The target is sporulation protein YqfC from Eubacteriales.

Target sequence: MNIPSMRLYGKTRVQILSHKGLCGFSGEEIQILSAVGIICVCGKNLEITEINDEYISIKGCIDRIAYKD

Starting nanobody, numbered sequentially: EVQLVESGGGLVEAGGSLRLSCVASGLTSSILLMAWFRQVPGQEREFVSHIFGKSGSTYYADSVKGRFTISRDNAKNAMYLQMNELKPDDTAVYYCAALVIIRDPSGDRRSKDFWGQGTQVTVSS

Folding the sequences together gives this model.
Amino acid sequence: MNIPSMRLYGKTRVQILSHKGLCGFSGEEIQILSAVGIICVCGKNLEITEINDEYISIKGCIDRIAYKD
Amino acid sequence: EVQLVESGGGLVEAGGSLRLSCVASGLTSSILLMAWFRQVPGQEREFVSHIFGKSGSTYYADSVKGRFTISRDNAKNAMYLQMNELKPDDTAVYYCAALVIIRDPSGDRRSKDFWGQGTQVTVSS
Repeated sequence: MNIPSMRLYGKTRVQILSHKGLCGFSGEEIQILSAVGIICVCGKNLEITEINDEYISIKGCIDRIAYKD
Repeated sequence: EVQLVESGGGLVEAGGSLRLSCVASGLTSSILLMAWFRQVPGQEREFVSHIFGKSGSTYYADSVKGRFTISRDNAKNAMYLQMNELKPDDTAVYYCAALVIIRDPSGDRRSKDFWGQGTQVTVSS
């Protein structure tokens, strides 16, 4: 079981590592499954620029990153 | 434009099986991920399973692990959900979704989500 980690580049890009995929996506909120809970990347004009088994890359205006459940 | 069309829903007795299909049309580029969600009226949409376009790796919600299998046929731009050992709790409208790379009119590359209309699955006891 891998614990998720993230790399945040200013307020405009984040990379989520060791994810279990997506459970929601929109321009204002992207919900990412992980071993320890759902990670919410919240903001404006959010776009997933890359997704693979290792990481999910998101760009946009990032306002908040929090666990939702 | 990209369109997703689900099929294969229906009425089945508990313990039975169904196979859902999702066919994508209008695709011109890469699918990053395809997924199944389900929704019971009055409840939030629930994640069921997804499959990554690049690796083919799969994930399942705990409630369906061991009973449901997601797969893809890249030649047909199709995704399938094999549902075995169905329970009344699996009753829902099942939605197909895809995250796809597109180019906007200016030629810039970005991702966009597309959703089907849903197919009803009803499991009787």

The structures and effects described here are a model's predictions, plausible but never checked by measurement.

True or false: K112->A/D113->A, in the nanobody's CDR3, weakens its predicted binding to YqfC.

Prediction: False; binding barely shifts, and the starting sequence remains the working design. Binder position 112 makes no lasting contact before or after, and alanine at 113 rests against target F25 as the aspartate does. Neither charge appears essential.

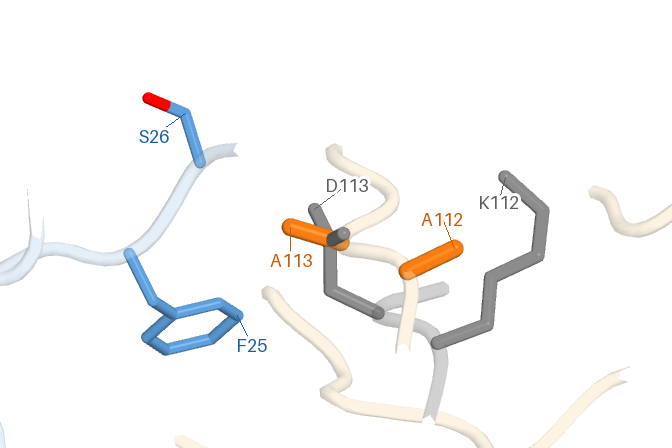
K112->A/D113->A near target F25 and S26, with old side chains gray, new ones orange and target residues blue. Here and below, any dashes link polar atoms that lie close in one sampled model; a bond that most other predictions lack is treated as absent in the text.

Does the CDR3 mutant L99->R/S111->R represent an improvement in modelled binding?

Prediction: No, a regression. In the working design, L99 lies against target F25 and I48, and binder S111 hydrogen-bonds to the backbone of that isoleucine. The mutant cannot be placed reliably. Long, charged side chains probably suit this greasy patch poorly, though either could be responsible.

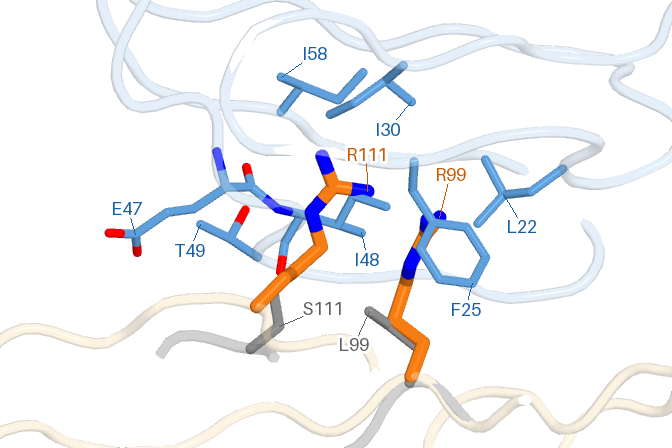
L99->R/S111->R laid onto the working design's pose, near target F25, E47 and I48.

Would L32->K/I102->Y, in CDR1 and CDR3, be expected to compromise the binder's hold?

Prediction: Unlikely; the hold probably tightens, and both mutations enter the working design. Binder L32 only grazes target I48 and I51, whereas lysine settles against I51, presumably through its hydrocarbon stem. Position 102 stays out of steady contact. Binder H50 also gains a hydrogen bond to the target's L22 backbone, and binder I101 meets target I48 and T49. Neither mutation can take sole credit.

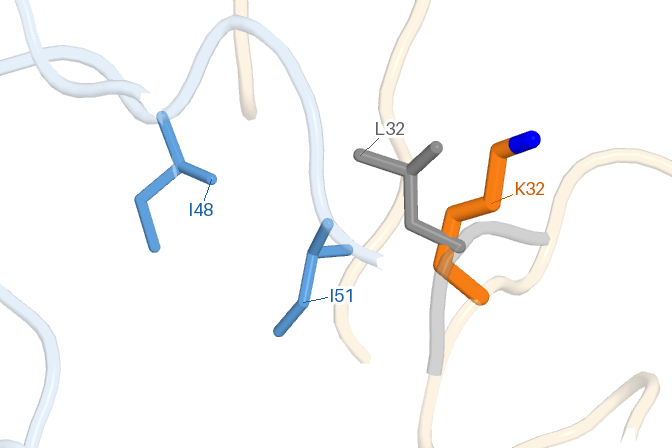
L32->K beside target I48 and I51.

True or false: F52->W/L99->Y, in CDR2 and CDR3, strengthens computed binding.

Prediction: False; binding gets much weaker. Binder F52 ordinarily sits against target H19 and I51, and binder L99 against target I48. With both enlarged, no dependable arrangement emerges, which suggests too much bulk at one or both sites.

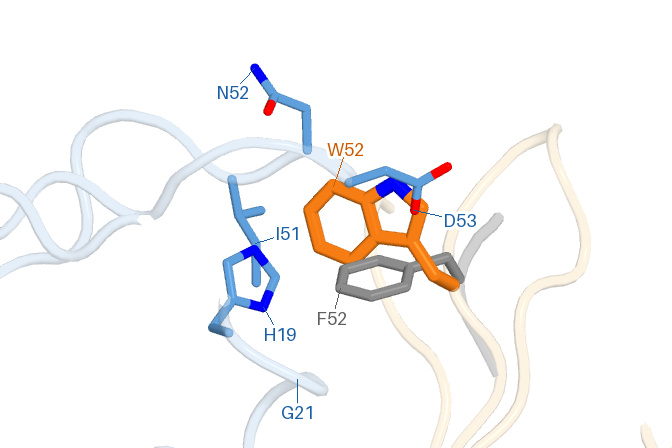
F52->W laid onto the working design's pose, near target H19, I51, N52 and D53.

Would the model prefer the CDR3 mutant L99->R/I101->K over the working design for engaging the target?

Prediction: No, the working design binds far better. Both original side chains touch target I48, and binder I101 also reaches target T49 and E50. A lysine near that glutamate might look attractive, but the mutant finds no convincing placement. The cost of burying charges on a hydrophobic surface is a plausible reason.

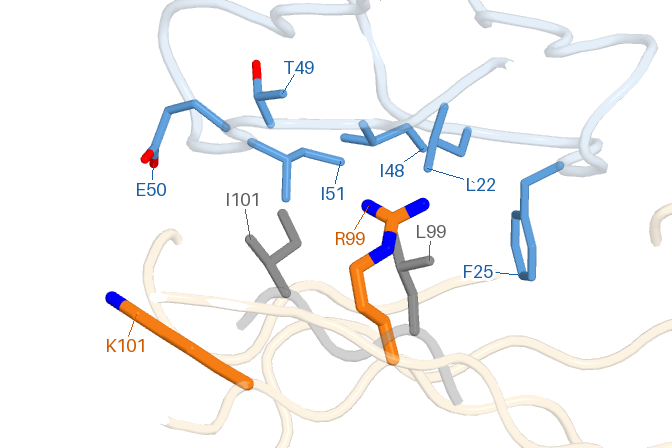
L99->R/I101->K laid onto the working design's pose, near target F25, I48, T49 and E50.

True or false: G53->M/D113->A, in CDR2 and CDR3, would boost the binder's predicted affinity.

Prediction: True, affinity goes up, and both mutations are carried forward. Binder position 53 has no steady partner either way, and 113 stays against target F25. The changes lie elsewhere: binder R110 forms a salt bridge with target E47, binder F52 and S111 meet target D53 and F25 respectively, and binder L99 leaves target I48. Since D113->A makes little difference alongside K112->A, the methionine may be helping indirectly, but it is not tested alone.

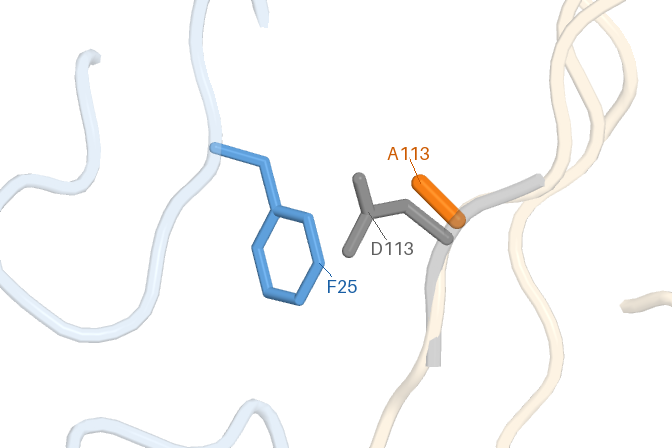
D113->A beside target F25.

True or false: L99->V/D108->Y, both in CDR3, makes the nanobody a weaker binder in the model.

Prediction: True, it becomes much weaker. Leucine at 99 now reaches target F25 and I51, while the shorter valine merely brushes target L22. Position 108 skims target K59 in both forms. Binder H50 lets go of target L22 and bonds to the K20 backbone instead, and binder Y59 loses target G21. An underfilled site at 99 could explain this, although the tyrosine may contribute.

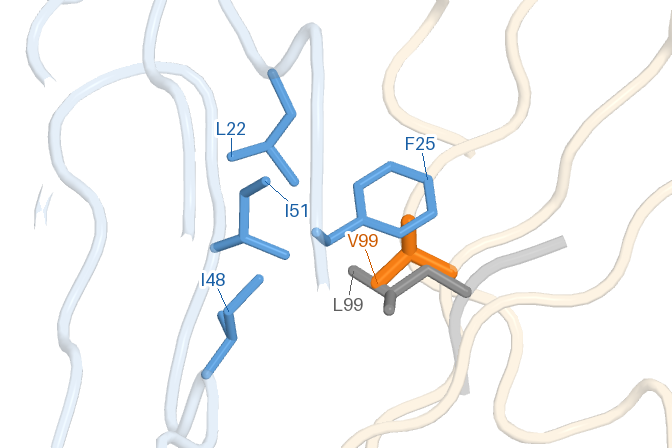
L99->V among target L22, F25, I48 and I51.

Does L99->Y on its own represent an improvement in predicted binding?

Prediction: No, a large regression. The tyrosine keeps target F25 but trades I51 for L22. Again binder H50 bonds to the target's K20 backbone, and binder Y59 loses target G21. With smaller, larger and charged replacements all appearing in poorer mutants, this site seems to suit leucine's particular size and shape.

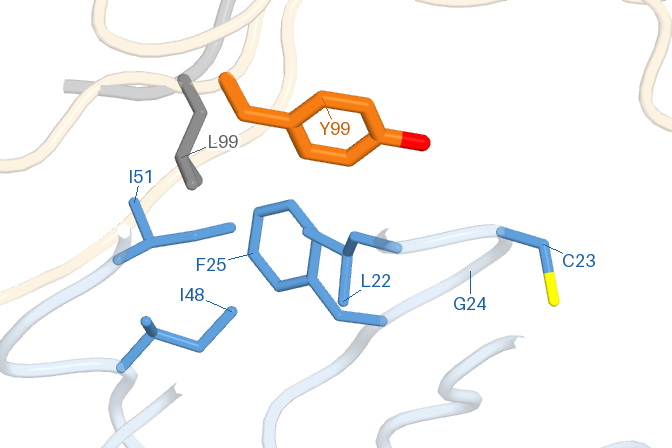
L99->Y among target L22, F25, I48 and I51.

Would F52->L/A113->G, in CDR2 and CDR3, likely compromise the modelled hold on YqfC?

Prediction: Unlikely; the hold probably stays about the same, and the working design is unchanged. Leucine keeps target I51, N52 and D53 but misses H19, while glycine scarcely reaches target F25. Binder L99 moves from target I51 to I48, binder K32 and F47 lose target I51 and L33 respectively, and binder K65 approaches the similarly charged target K20. The contacts do not explain why these losses cost so little.

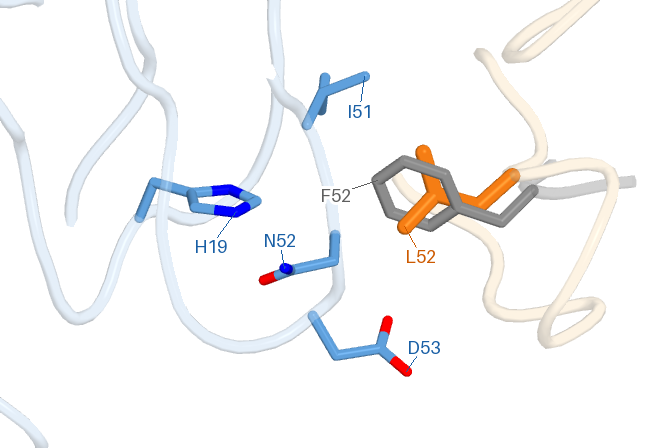
F52->L beside target H19, I51, N52 and D53.

True or false: R109->H, in CDR3, is expected to strengthen binding.

Prediction: False; binding gets weaker. Histidine still leans on target T49 and keeps a main-chain hydrogen bond to target K59. It lacks the arginine's salt bridge with target E50 and hydrogen bond to the T49 backbone, probably because it is shorter and mostly uncharged. Binder H50 also loses its packing against target L22.

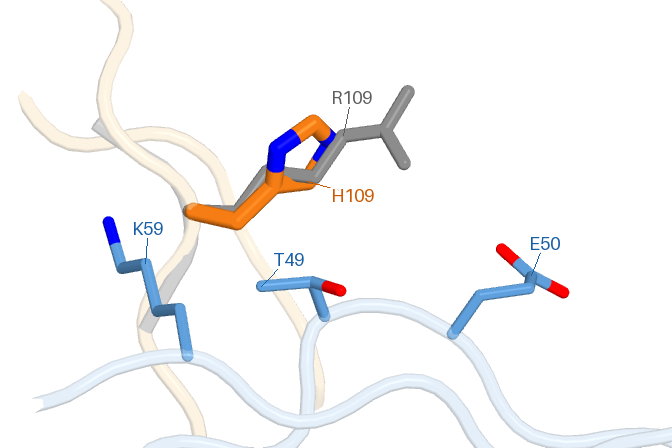
R109->H beside target T49, E50 and K59.

Would the model favor the CDR2 mutant F52->R over the working design for engaging YqfC?

Prediction: No, the working design binds better. Arginine gains a salt bridge with target D53 and a hydrogen bond to the target's N52 backbone, yet gives up target H19. Binder K32, S55 and Y59 also lose contacts with target I51, D53 and G21 respectively. Despite some fresh packing elsewhere, the new bonds apparently fail to repay these losses.

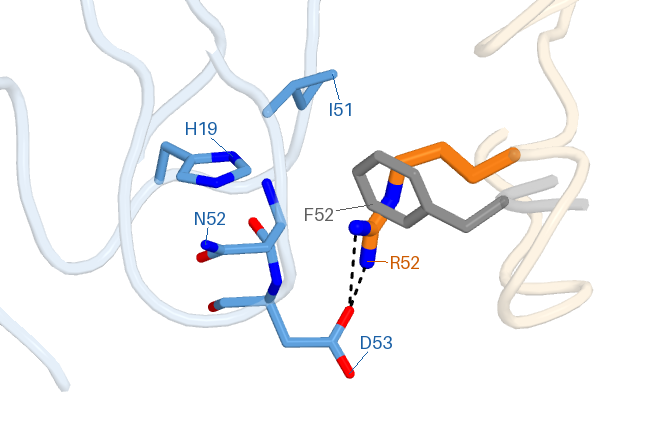
F52->R beside target H19, I51, N52 and D53.

True or false: I101->M, in CDR3, would boost computed affinity.

Prediction: False; affinity drops sharply. Methionine retains target I48, T49 and E50 but loses I51. Further along the loop, binder R109 loses its main-chain bond to target K59, and binder S111 loses contact with target F25 and a hydrogen bond to E47. The longer, more flexible side chain may disturb how CDR3 sits.

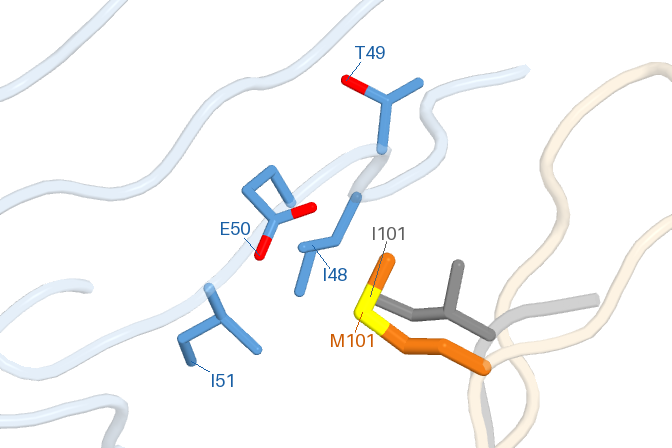
I101->M along target I48, T49, E50 and I51.

True or false: S57->G, in CDR2, weakens the nanobody's predicted binding.

Prediction: False, it becomes a stronger binder, and glycine joins the working design. The serine hydrogen-bonds to target D53, which glycine hardly touches, so the contacts do not account for the gain. Extra backbone freedom in the loop is one possibility.

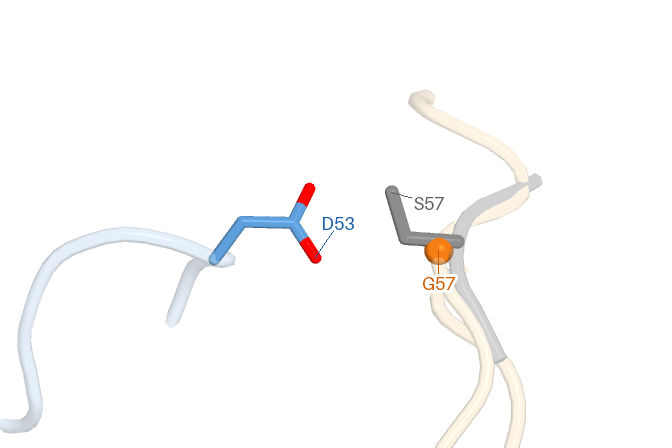
S57->G beside target D53.

Does the CDR3 mutant I101->L represent an improvement in computed binding?

Prediction: Yes, an improvement, and it becomes the working design. Leucine keeps target I48 and E50 while releasing T49. Target E50 switches its salt bridge from binder R109 to binder K32, and the arginine also loses its bond to the T49 backbone. Given methionine's result, shape seems to matter here beyond simple greasiness.

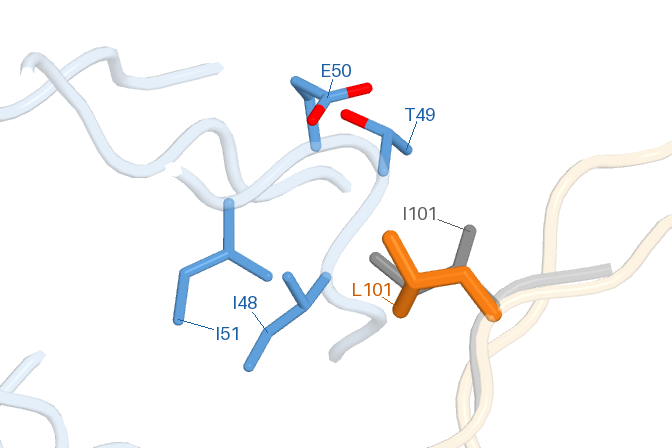
I101->L along target I48, T49, E50 and I51.

Would R110->N, in CDR3, be expected to compromise the binder's hold?

Prediction: Yes, the hold likely loosens. Asparagine still touches target E47 and adds a hydrogen bond to target K59, but cannot keep the E47 salt bridge. Binder S111 also loses target F25. Although binder L33 meets target I51 and binder R109 regains target E50, the charge pairing at 110 appears to be worth more.

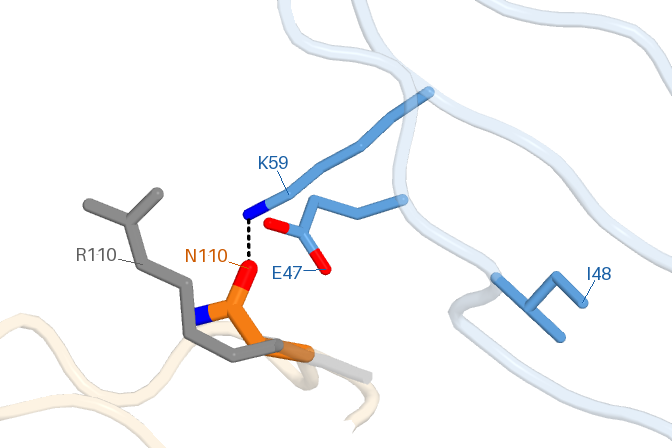
R110->N beside target E47, I48 and K59.

True or false: S111->N, in CDR3, strengthens modelled binding.

Prediction: False; binding gets far weaker. Asparagine keeps the serine's contacts with target I48 and its main-chain bond to target E47, but loses the side-chain bond to E47 and the contact with target F25. The nanobody shifts, breaking the salt bridge from its K32 to target E50 and links from its F52 and Y59 to target D53. There is probably room here only for a small residue.

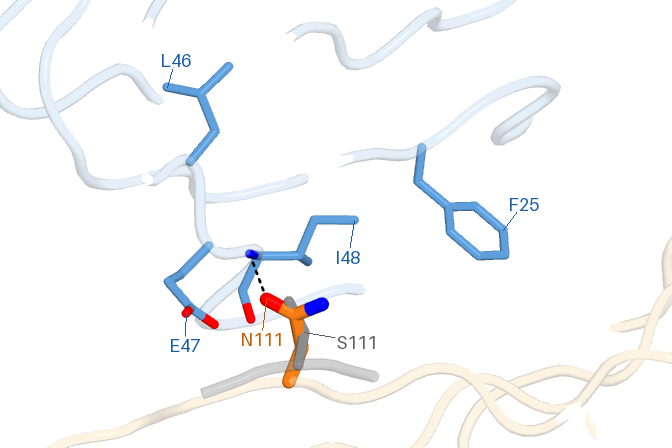
S111->N among target F25, L46, E47 and I48.

The best design overall carries L32->K/G53->M/S57->G/I101->L/I102->Y/D113->A. It is predicted to bind far better than the starting nanobody, with a confidently modelled interface.

Final sequence: EVQLVESGGGLVEAGGSLRLSCVASGLTSSIKLMAWFRQVPGQEREFVSHIFMKSGGTYYADSVKGRFTISRDNAKNAMYLQMNELKPDDTAVYYCAALVLYRDPSGDRRSKAFWGQGTQVTVSS

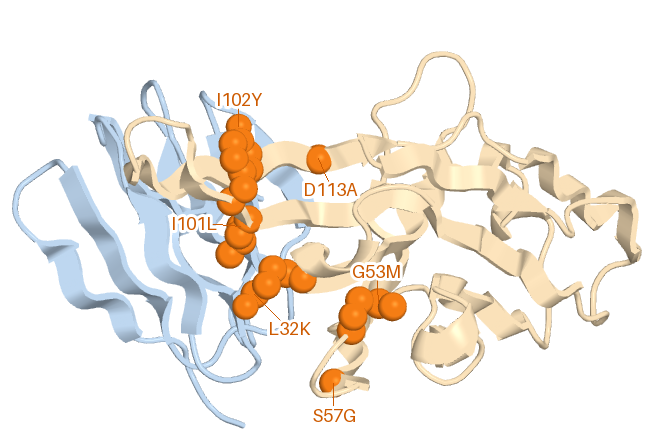
The final complex, with the target pale blue, the binder pale orange and the mutated side chains as orange spheres.

What, then, does YqfC want from a binder? Over target F25 and I48, the predictions favor branched hydrophobic side chains, with leucine at binder 99 and 101, plus a small, hydrogen-bonding serine at 111. Alanine suffices at 113. Beside this patch they favor positive charges, binder R110 for target E47 and binder K32 for target E50, with binder R109 lying along target T49.

Around the target's loops, the favored design bonds its H50 to the target's L22 backbone and sets its F52 and Y59 against target H19 and D53, while framework F37 and F47 cover target C23. Binder 52 appears to prefer a hydrophobic residue, and 57 does better as glycine than as serine.

The predictions argue against resizing or charging binder 99, placing methionine at 101, enlarging 111, or giving up the arginines at 109 and 110. They also disfavor arginine at 52, where a new salt bridge comes at the expense of neighboring contacts.